# Mutating a minibinder against the Cro repressor

Cro repressor target sequence: MAEKTPPKIKLKAARTNADFSAKEVAEIVGKNYQTILSYEKDSTEIPMSLAIKLAEIYDYPIDFIFLGKTTEYKRFKAS

Starting binder sequence: SMKILRRISKRIARRKYKRLLRFIREVVKDEKTKKKLEKIAKEFLKEALKEAEKAENIDEYTKIMRKLMRKYLKKMPKDFRKKYEKIYGVR

All structures and binding effects here are predictions from computer-modelled interfaces, not measurements.

## Design 1: Arg19Asn + Ile58Val

In the starting binder, our first baseline, Arg19 on helix 1 forms a salt bridge with target Asp59 and hydrogen-bonds to its backbone. Ile58 on helix 3 rests against target Ile28 and Ile57. Is Arg19Asn + Ile58Val bad news for binding?

Result: Neither good nor bad, as predicted. The baseline stays.

Asn19 hydrogen-bonds to target Asp59 through both its backbone and side chain, while Val58 reaches only target Ile28. Binder Ser1, Leu5 and Arg7 lose contacts, but binder Arg15 now leans on target Asp59, so gains may offset losses.

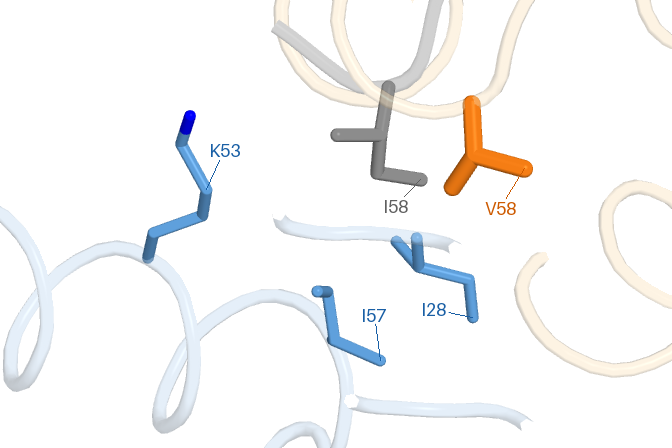
Ile58Val near target Ile28, Lys53 and Ile57, with the old side chain gray, the new one orange and target residues blue. The close-ups each come from a single predicted structure, whose polar contacts are dashed; the text goes by what most predictions agree on, which may be fewer bonds.

## Design 2: Arg7Tyr + Thr62Lys

Binder Arg7 on helix 1 makes a salt bridge with target Glu24, and Thr62 on helix 3 lies against target Glu56. Does binding go down after Arg7Tyr + Thr62Lys?

Result: Yes, predicted binding falls sharply.

The binder cannot be placed reliably on the target, so no contacts explain the drop, and neither mutation can be blamed alone.

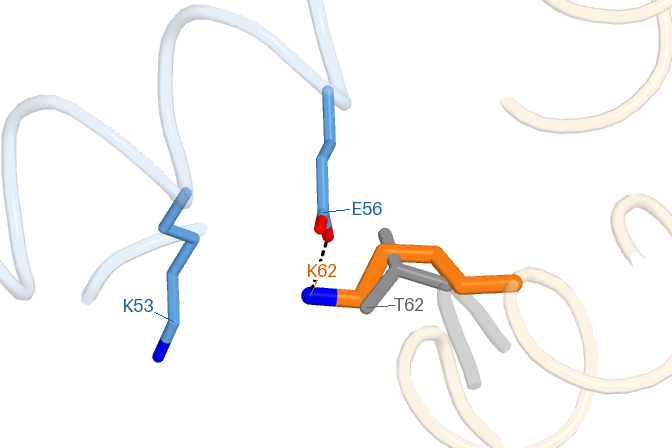
Thr62Lys with target Lys53 and Glu56.

## Design 3: Arg15Glu

Arg15, on the binder's first helix, hydrogen-bonds to the backbone of target Asn17 and touches target Ala18. Does Arg15Glu improve or worsen binding?

Result: It is predicted to worsen it.

Glu15 loses both contacts and only grazes target Asp59, although binder Arg11 gains a hydrogen bond to the backbone of target Ala18. Putting a negative charge near an aspartate probably adds to the cost.

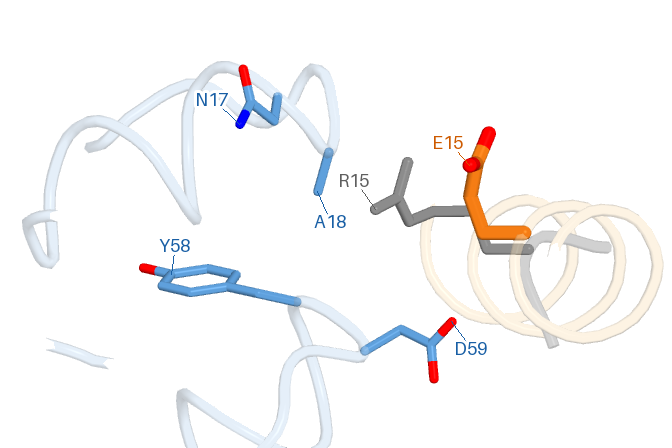
Arg15Glu with target Asn17, Ala18, Tyr58 and Asp59.

## Design 4: Arg11Lys + Glu26Gln

On binder helix 1, Arg11 engages the target through a hydrogen bond to the Asp19 backbone, contact with Phe20 and a salt bridge to Glu24. Binder Glu26, further along, pairs with target Lys4. What should we expect Arg11Lys + Glu26Gln to do to binding strength?

Result: Probably nothing, the prediction says, and the baseline holds.

Lys11 keeps the hydrogen bond and the Phe20 contact, moving its salt bridge to target Asp19. Gln26 has no lasting partner, which suggests that the Lys4 pairing is dispensable.

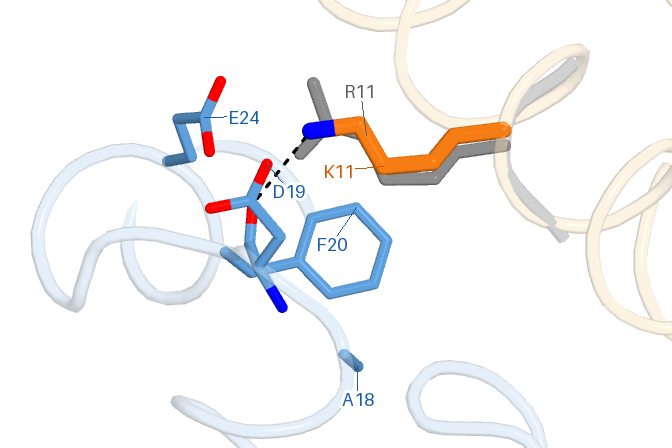
Arg11Lys with target Ala18, Asp19, Phe20 and Glu24.

## Design 5: Arg15Asn

Binder Arg15 reaches the target's Asn17 backbone and Ala18 with a long, charged side chain, whereas asparagine is short and neutral. What is the predicted effect of Arg15Asn on binding?

Result: Positive. Arg15Asn joins the baseline.

Asn15 hydrogen-bonds to the backbone of target Ala18. A compact amide may satisfy this backbone while giving up less flexibility than arginine, and without glutamate's negative charge.

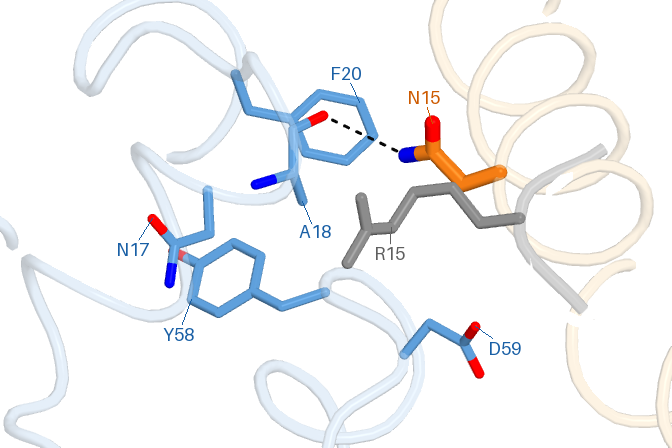
Arg15Asn with target Asn17, Ala18, Phe20, Tyr58 and Asp59.

## Design 6: Ile58Ala

Binder Ile58 sits against Ile28 and Ile57, two hydrophobic residues on the target's helices. Is the Ile58Ala variant a weaker or stronger partner?

Result: Much weaker, it appears from the model.

Ala58 scarcely reaches target Ile28 and misses Ile57. A single methyl group is probably too small to shield this greasy patch from water.

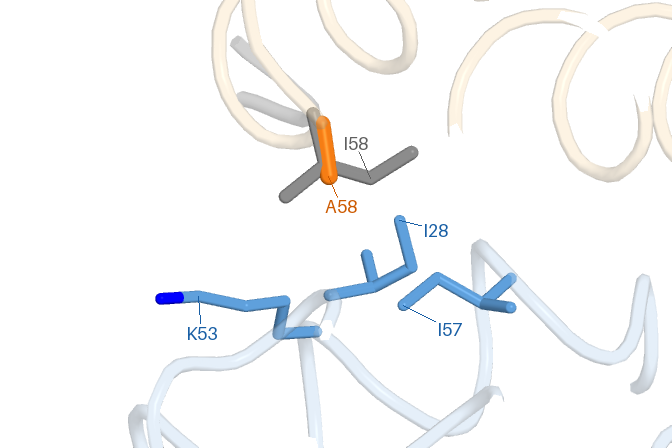
Ile58Ala with target Ile28, Lys53 and Ile57.

## Design 7: Ile58Val

Valine removes just one carbon from binder Ile58, the side chain covering target Ile28 and Ile57. Is Ile58Val on its own bad news for binding?

Result: Yes, it is bad news for predicted binding.

Val58 still touches both isoleucines, though perhaps less snugly. The same mutation is tolerated in design 1, but there it accompanies Arg19Asn on a different baseline, so this is the cleaner comparison.

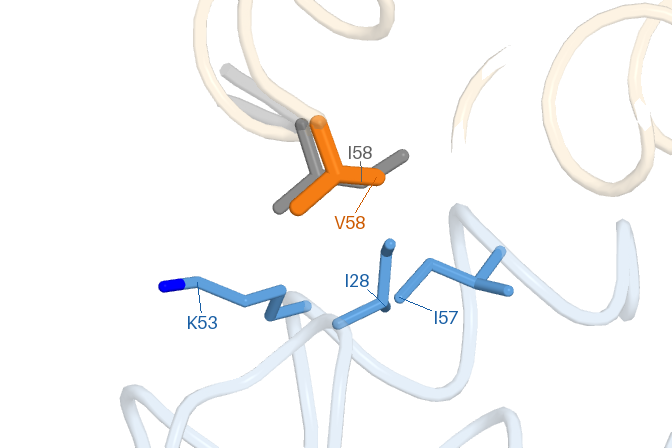
Ile58Val with target Ile28, Lys53 and Ile57.

## Design 8: Ile8His

Ile8, on binder helix 1, nestles among target Phe20, Glu24 and Ile28. Does binding go down after Ile8His?

Result: Yes, computed binding drops a long way.

His8 meets the same residues, but binder Leu5 loses contact with target Ile28. A flat, polar ring likely suits this largely hydrophobic spot poorly, and it may disturb its neighbor's fit.

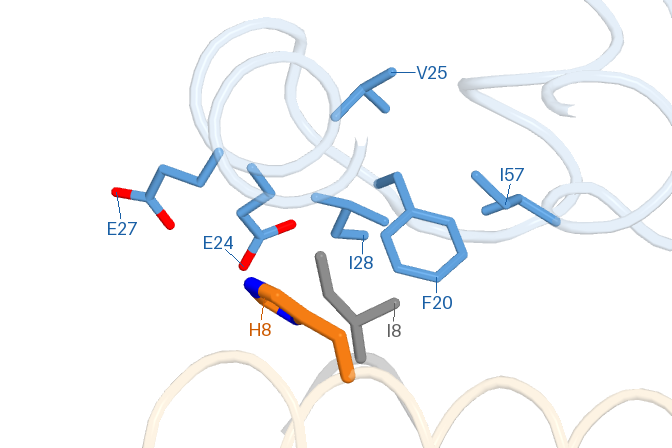
Ile8His with target Phe20, Glu24, Val25, Glu27, Ile28 and Ile57.

## Design 9: Lys16His

Lys16, on binder helix 1, lies along target Asp59 and forms a salt bridge with it. Does Lys16His improve or worsen binding?

Result: It worsens it in the model.

His16 stays against the aspartate, but a hydrogen bond replaces the salt bridge. Histidine is mostly uncharged at neutral pH, so lost electrostatic attraction is the likely cause.

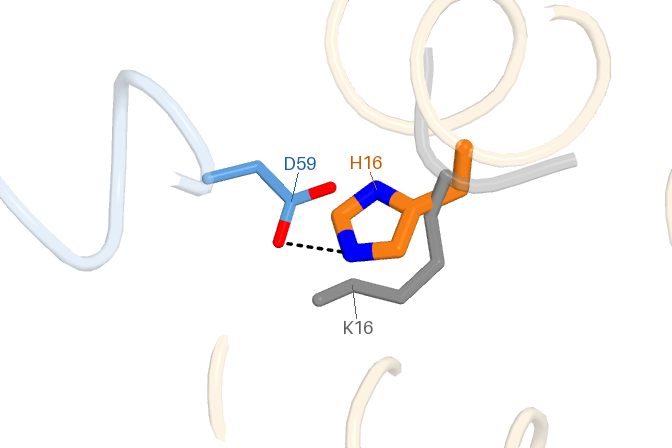
Lys16His with target Asp59.

## Design 10: Ile8Trp

Here the largest side chain replaces binder Ile8, amid target Phe20, Glu24 and Ile28. What would you expect Ile8Trp to do to binding strength?

Result: Probably weaken it greatly, going by the prediction.

Trp8 keeps target Phe20 but trades Glu24 and Ile28 for Ile57. Binder Ile12 shifts from target Ile57 to Asp59, binder Leu5 leaves target Ile28, and binder Asn15 loses its hydrogen bond. The ring seems too bulky to fit without unsettling helix 1's other contacts.

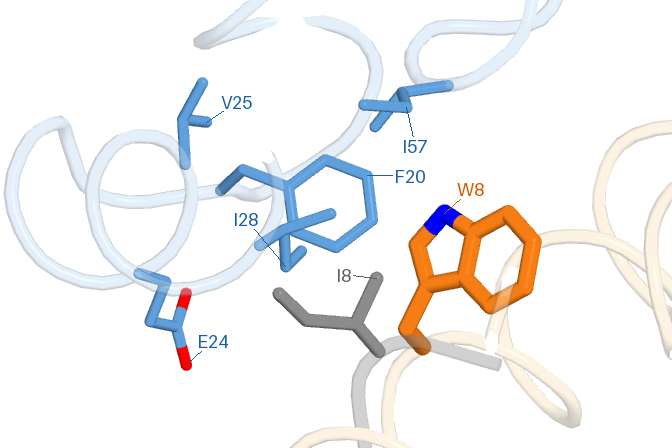
Ile8Trp with target Phe20, Glu24, Val25, Ile28 and Ile57.

## Design 11: Ile87Ala

Ile87, on binder helix 4, only brushes target Lys4 and Pro6. What is the computed effect of Ile87Ala on binding?

Result: Neutral. The baseline keeps Ile87.

Ala87 just reaches target Lys4. Binder Lys83 now touches target Met1, and binder Arg91 forms a salt bridge with target Asp59, whose backbone loses its hydrogen bond from binder Arg19. These shifts may roughly cancel.

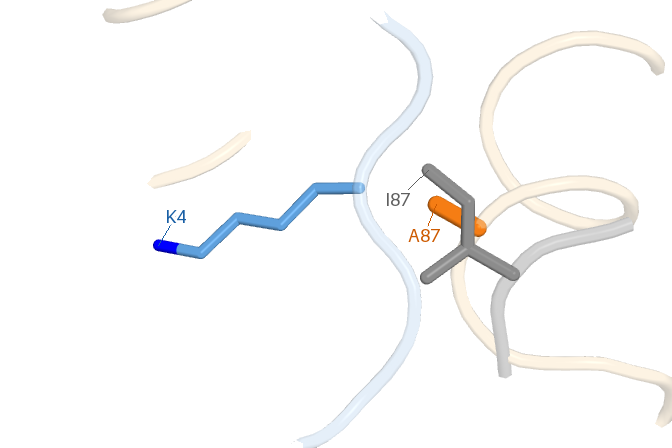
Ile87Ala with target Lys4.

## Design 12: Arg66Glu

Arg66, on binder helix 3, makes a salt bridge with target Glu56. Is the charge-reversed Arg66Glu variant a weaker or stronger partner?

Result: Weaker, according to the prediction.

Glu66 makes no persistent contact with the target. The missing salt bridge probably explains the decline, as two negatively charged glutamates cannot form one.

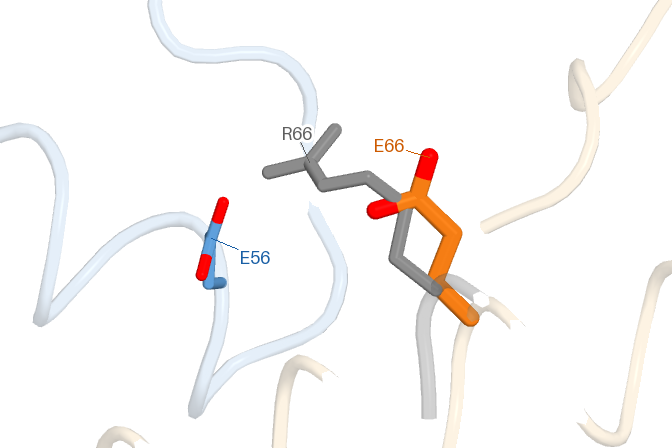
Arg66Glu with target Glu56.

## Design 13: Lys16Arg + Ile87Thr

Binder Lys16 rests on target Asp59 in a salt bridge, while binder Ile87 skims target Lys4 and Pro6. Is Lys16Arg + Ile87Thr bad news for binding?

Result: No, neither good nor bad in the model. Neither mutation is kept.

Arg16 preserves lysine's interactions, Thr87 has no stable contact, and binder Arg19 loses its hydrogen bond to the target's Asp59 backbone. Together with Lys16His, this suggests that positive charge is what counts at position 16.

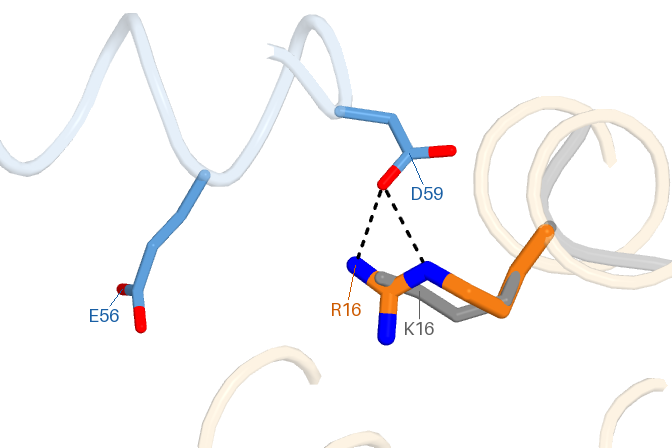
Lys16Arg with target Glu56 and Asp59.

## Design 14: Arg19Glu

Binder Arg19 holds target Asp59 through a salt bridge and a hydrogen bond to its backbone. Does binding go down after Arg19Glu?

Result: Yes, it is predicted to go down.

Both interactions disappear, and Glu19 puts a negative charge beside the aspartate. Neutral, hydrogen-bonding asparagine is tolerated within design 1, so repulsion and lost hydrogen bonding may matter more than the salt bridge itself.

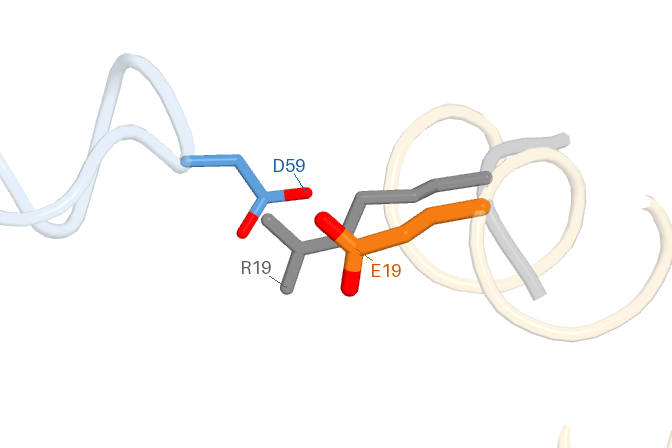
Arg19Glu with target Asp59.

## Design 15: Ile87Met

Binder Ile87 makes glancing contact with target Lys4 and Pro6, and methionine is longer and more flexible. Does Ile87Met improve or worsen binding?

Result: Neither; the prediction looks neutral, and the baseline stands.

Met87 settles against target Lys4, Thr5 and Pro6. Since alanine also changes little here, contact with the target's N-terminal stretch seems to contribute little.

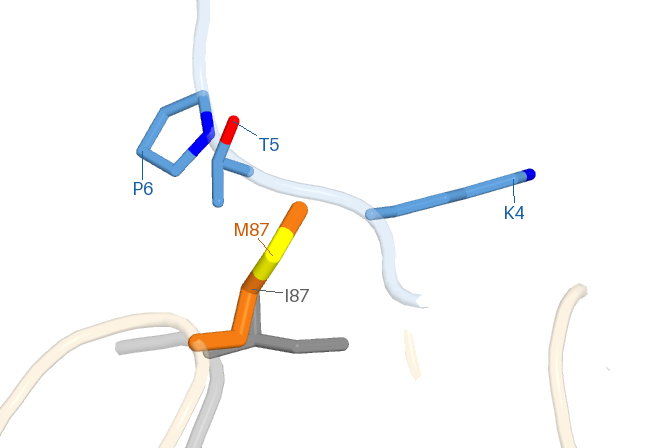
Ile87Met with target Lys4, Thr5 and Pro6.

## Design 16: Lys36Glu

Lys36, on binder helix 2, has no consistent contact with the target. What, if anything, should Lys36Glu do to binding strength?

Result: Probably nothing, as modelled. It is not carried forward.

Glu36 has no partner either. Unlike the charge reversals at positions 15, 19 and 66, this one presumably lies too far from the target to matter.

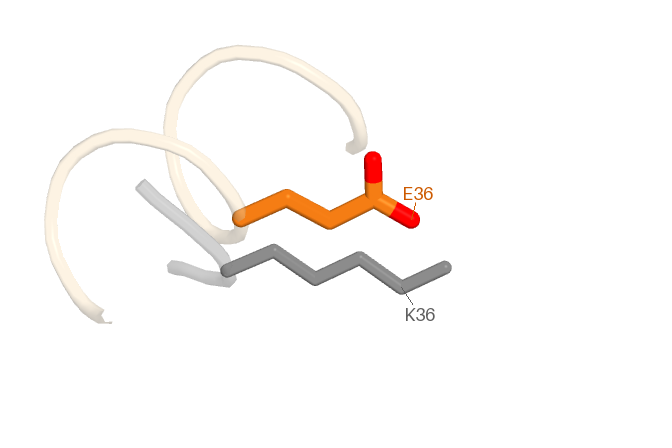
Lys36Glu, with no target residue near enough to draw.

## Design 17: Lys86Ala

Lys86, on binder helix 4, makes only faint contact with target Glu3. What is the predicted effect of Lys86Ala on binding?

Result: Neutral. Lys86 stays.

Ala86 loses that contact. Despite their opposite charges, the lysine and glutamate were probably too loosely associated to add much.

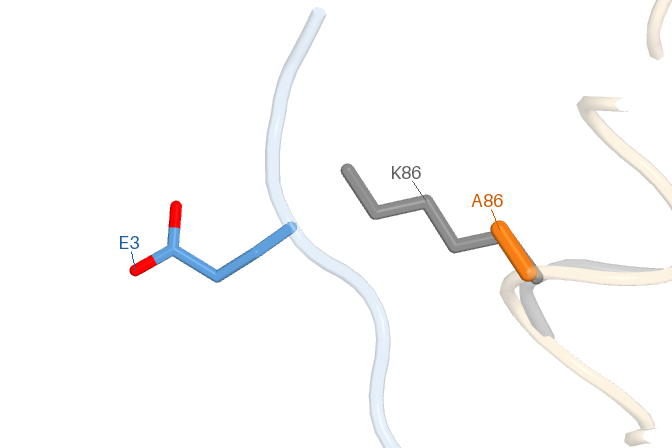
Lys86Ala with target Glu3.

## Design 18: Ile8Val + Arg91Gln

Binder Ile8 fits among target Phe20, Glu24 and Ile28, while Arg91, at the binder's C-terminal end, has no regular partner. Does Ile8Val + Arg91Gln make a weaker or stronger partner for the target?

Result: Stronger, it appears from the prediction. Both mutations enter the baseline alongside Arg15Asn.

Val8 keeps isoleucine's contacts, and Gln91 lightly brushes target Ala55, Asp59, Tyr60, Pro61 and Ile62. Small, nonpolar valine may fit where histidine and tryptophan struggle, but the gain could come from either mutation or both.

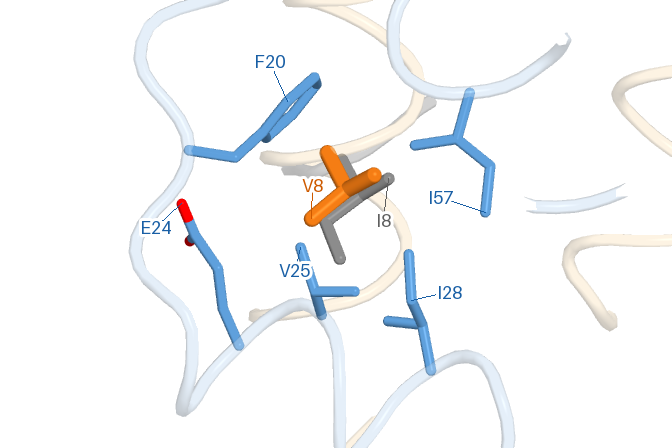
Ile8Val with target Phe20, Glu24, Val25, Ile28 and Ile57.

## Design 19: Tyr84Trp

Tyr84, on binder helix 4, makes no sustained contact with the target. Is Tyr84Trp bad news for binding?

Result: No, it is good news for predicted binding, and Trp84 is carried forward.

Trp84 also lacks a lasting target contact, though binder Arg66 now lies snugly against target Glu56. The larger ring might adjust the binder's internal packing, but its own contacts do not explain the gain.

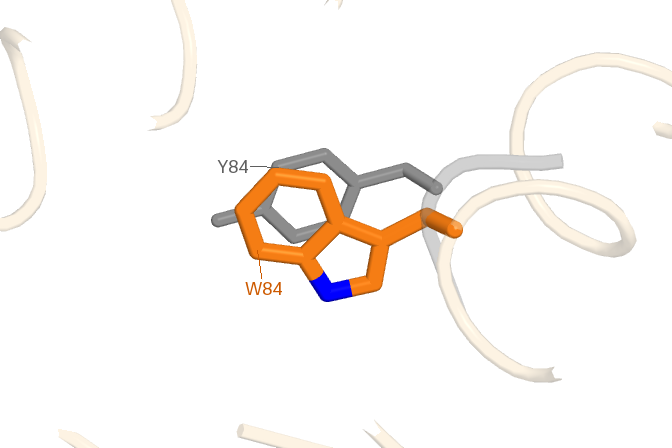
Tyr84Trp, with no target residue near enough to draw.

## The best design

Design 19 ranks highest, carrying Ile8Val + Arg15Asn + Tyr84Trp + Arg91Gln. It is predicted to bind far better than the start, and its interface is modelled with confidence.

Final binder sequence: SMKILRRVSKRIARNKYKRLLRFIREVVKDEKTKKKLEKIAKEFLKEALKEAEKAENIDEYTKIMRKLMRKYLKKMPKDFRKKWEKIYGVQ

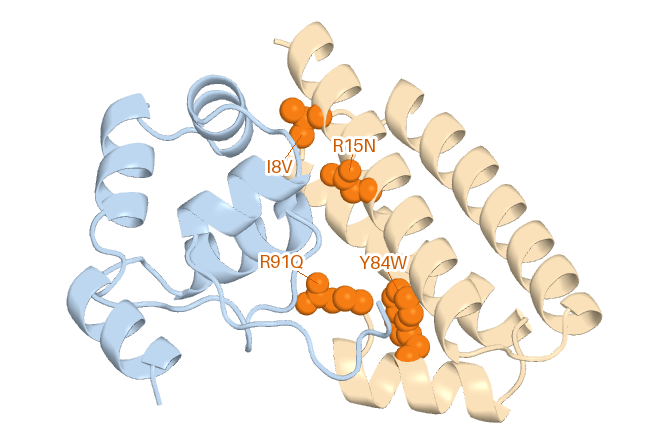
The final complex, with the target pale blue, the binder pale orange and side chains that differ from the start as orange spheres.

## What the Cro repressor wants from a binder

The predictions favor a hydrophobic center in which binder helices 1 and 3 cover target Phe20, Ile28 and Ile57, using Leu5, Val8, Ile12 and Ile58. Size matters in both directions. Position 8 suits compact, branched valine or isoleucine, and fares very poorly with histidine or tryptophan. Position 58 prefers the full isoleucine, with valine alone worse and alanine far worse.

Around that center, they favor positive charges facing the target's acidic residues: binder Arg7 at target Glu24, Arg66 at target Glu56, and Lys16 and Arg19 at target Asp59. The paired mutations suggest room for arginine at 16, asparagine at 19, and lysine at 11, which bonds to the backbone of target Asp19. At binder position 15, the best residue tried is asparagine, hydrogen-bonded to the backbone of target Ala18. Avoid glutamate at 15, 19 and 66, and histidine at 16.

Further out, the mutations tried at binder positions 36, 86 and 87 make little predicted difference, even when they add contacts. The predictions do favor keeping Trp84, whose benefit seems indirect, and Gln91 as part of its pair with Val8.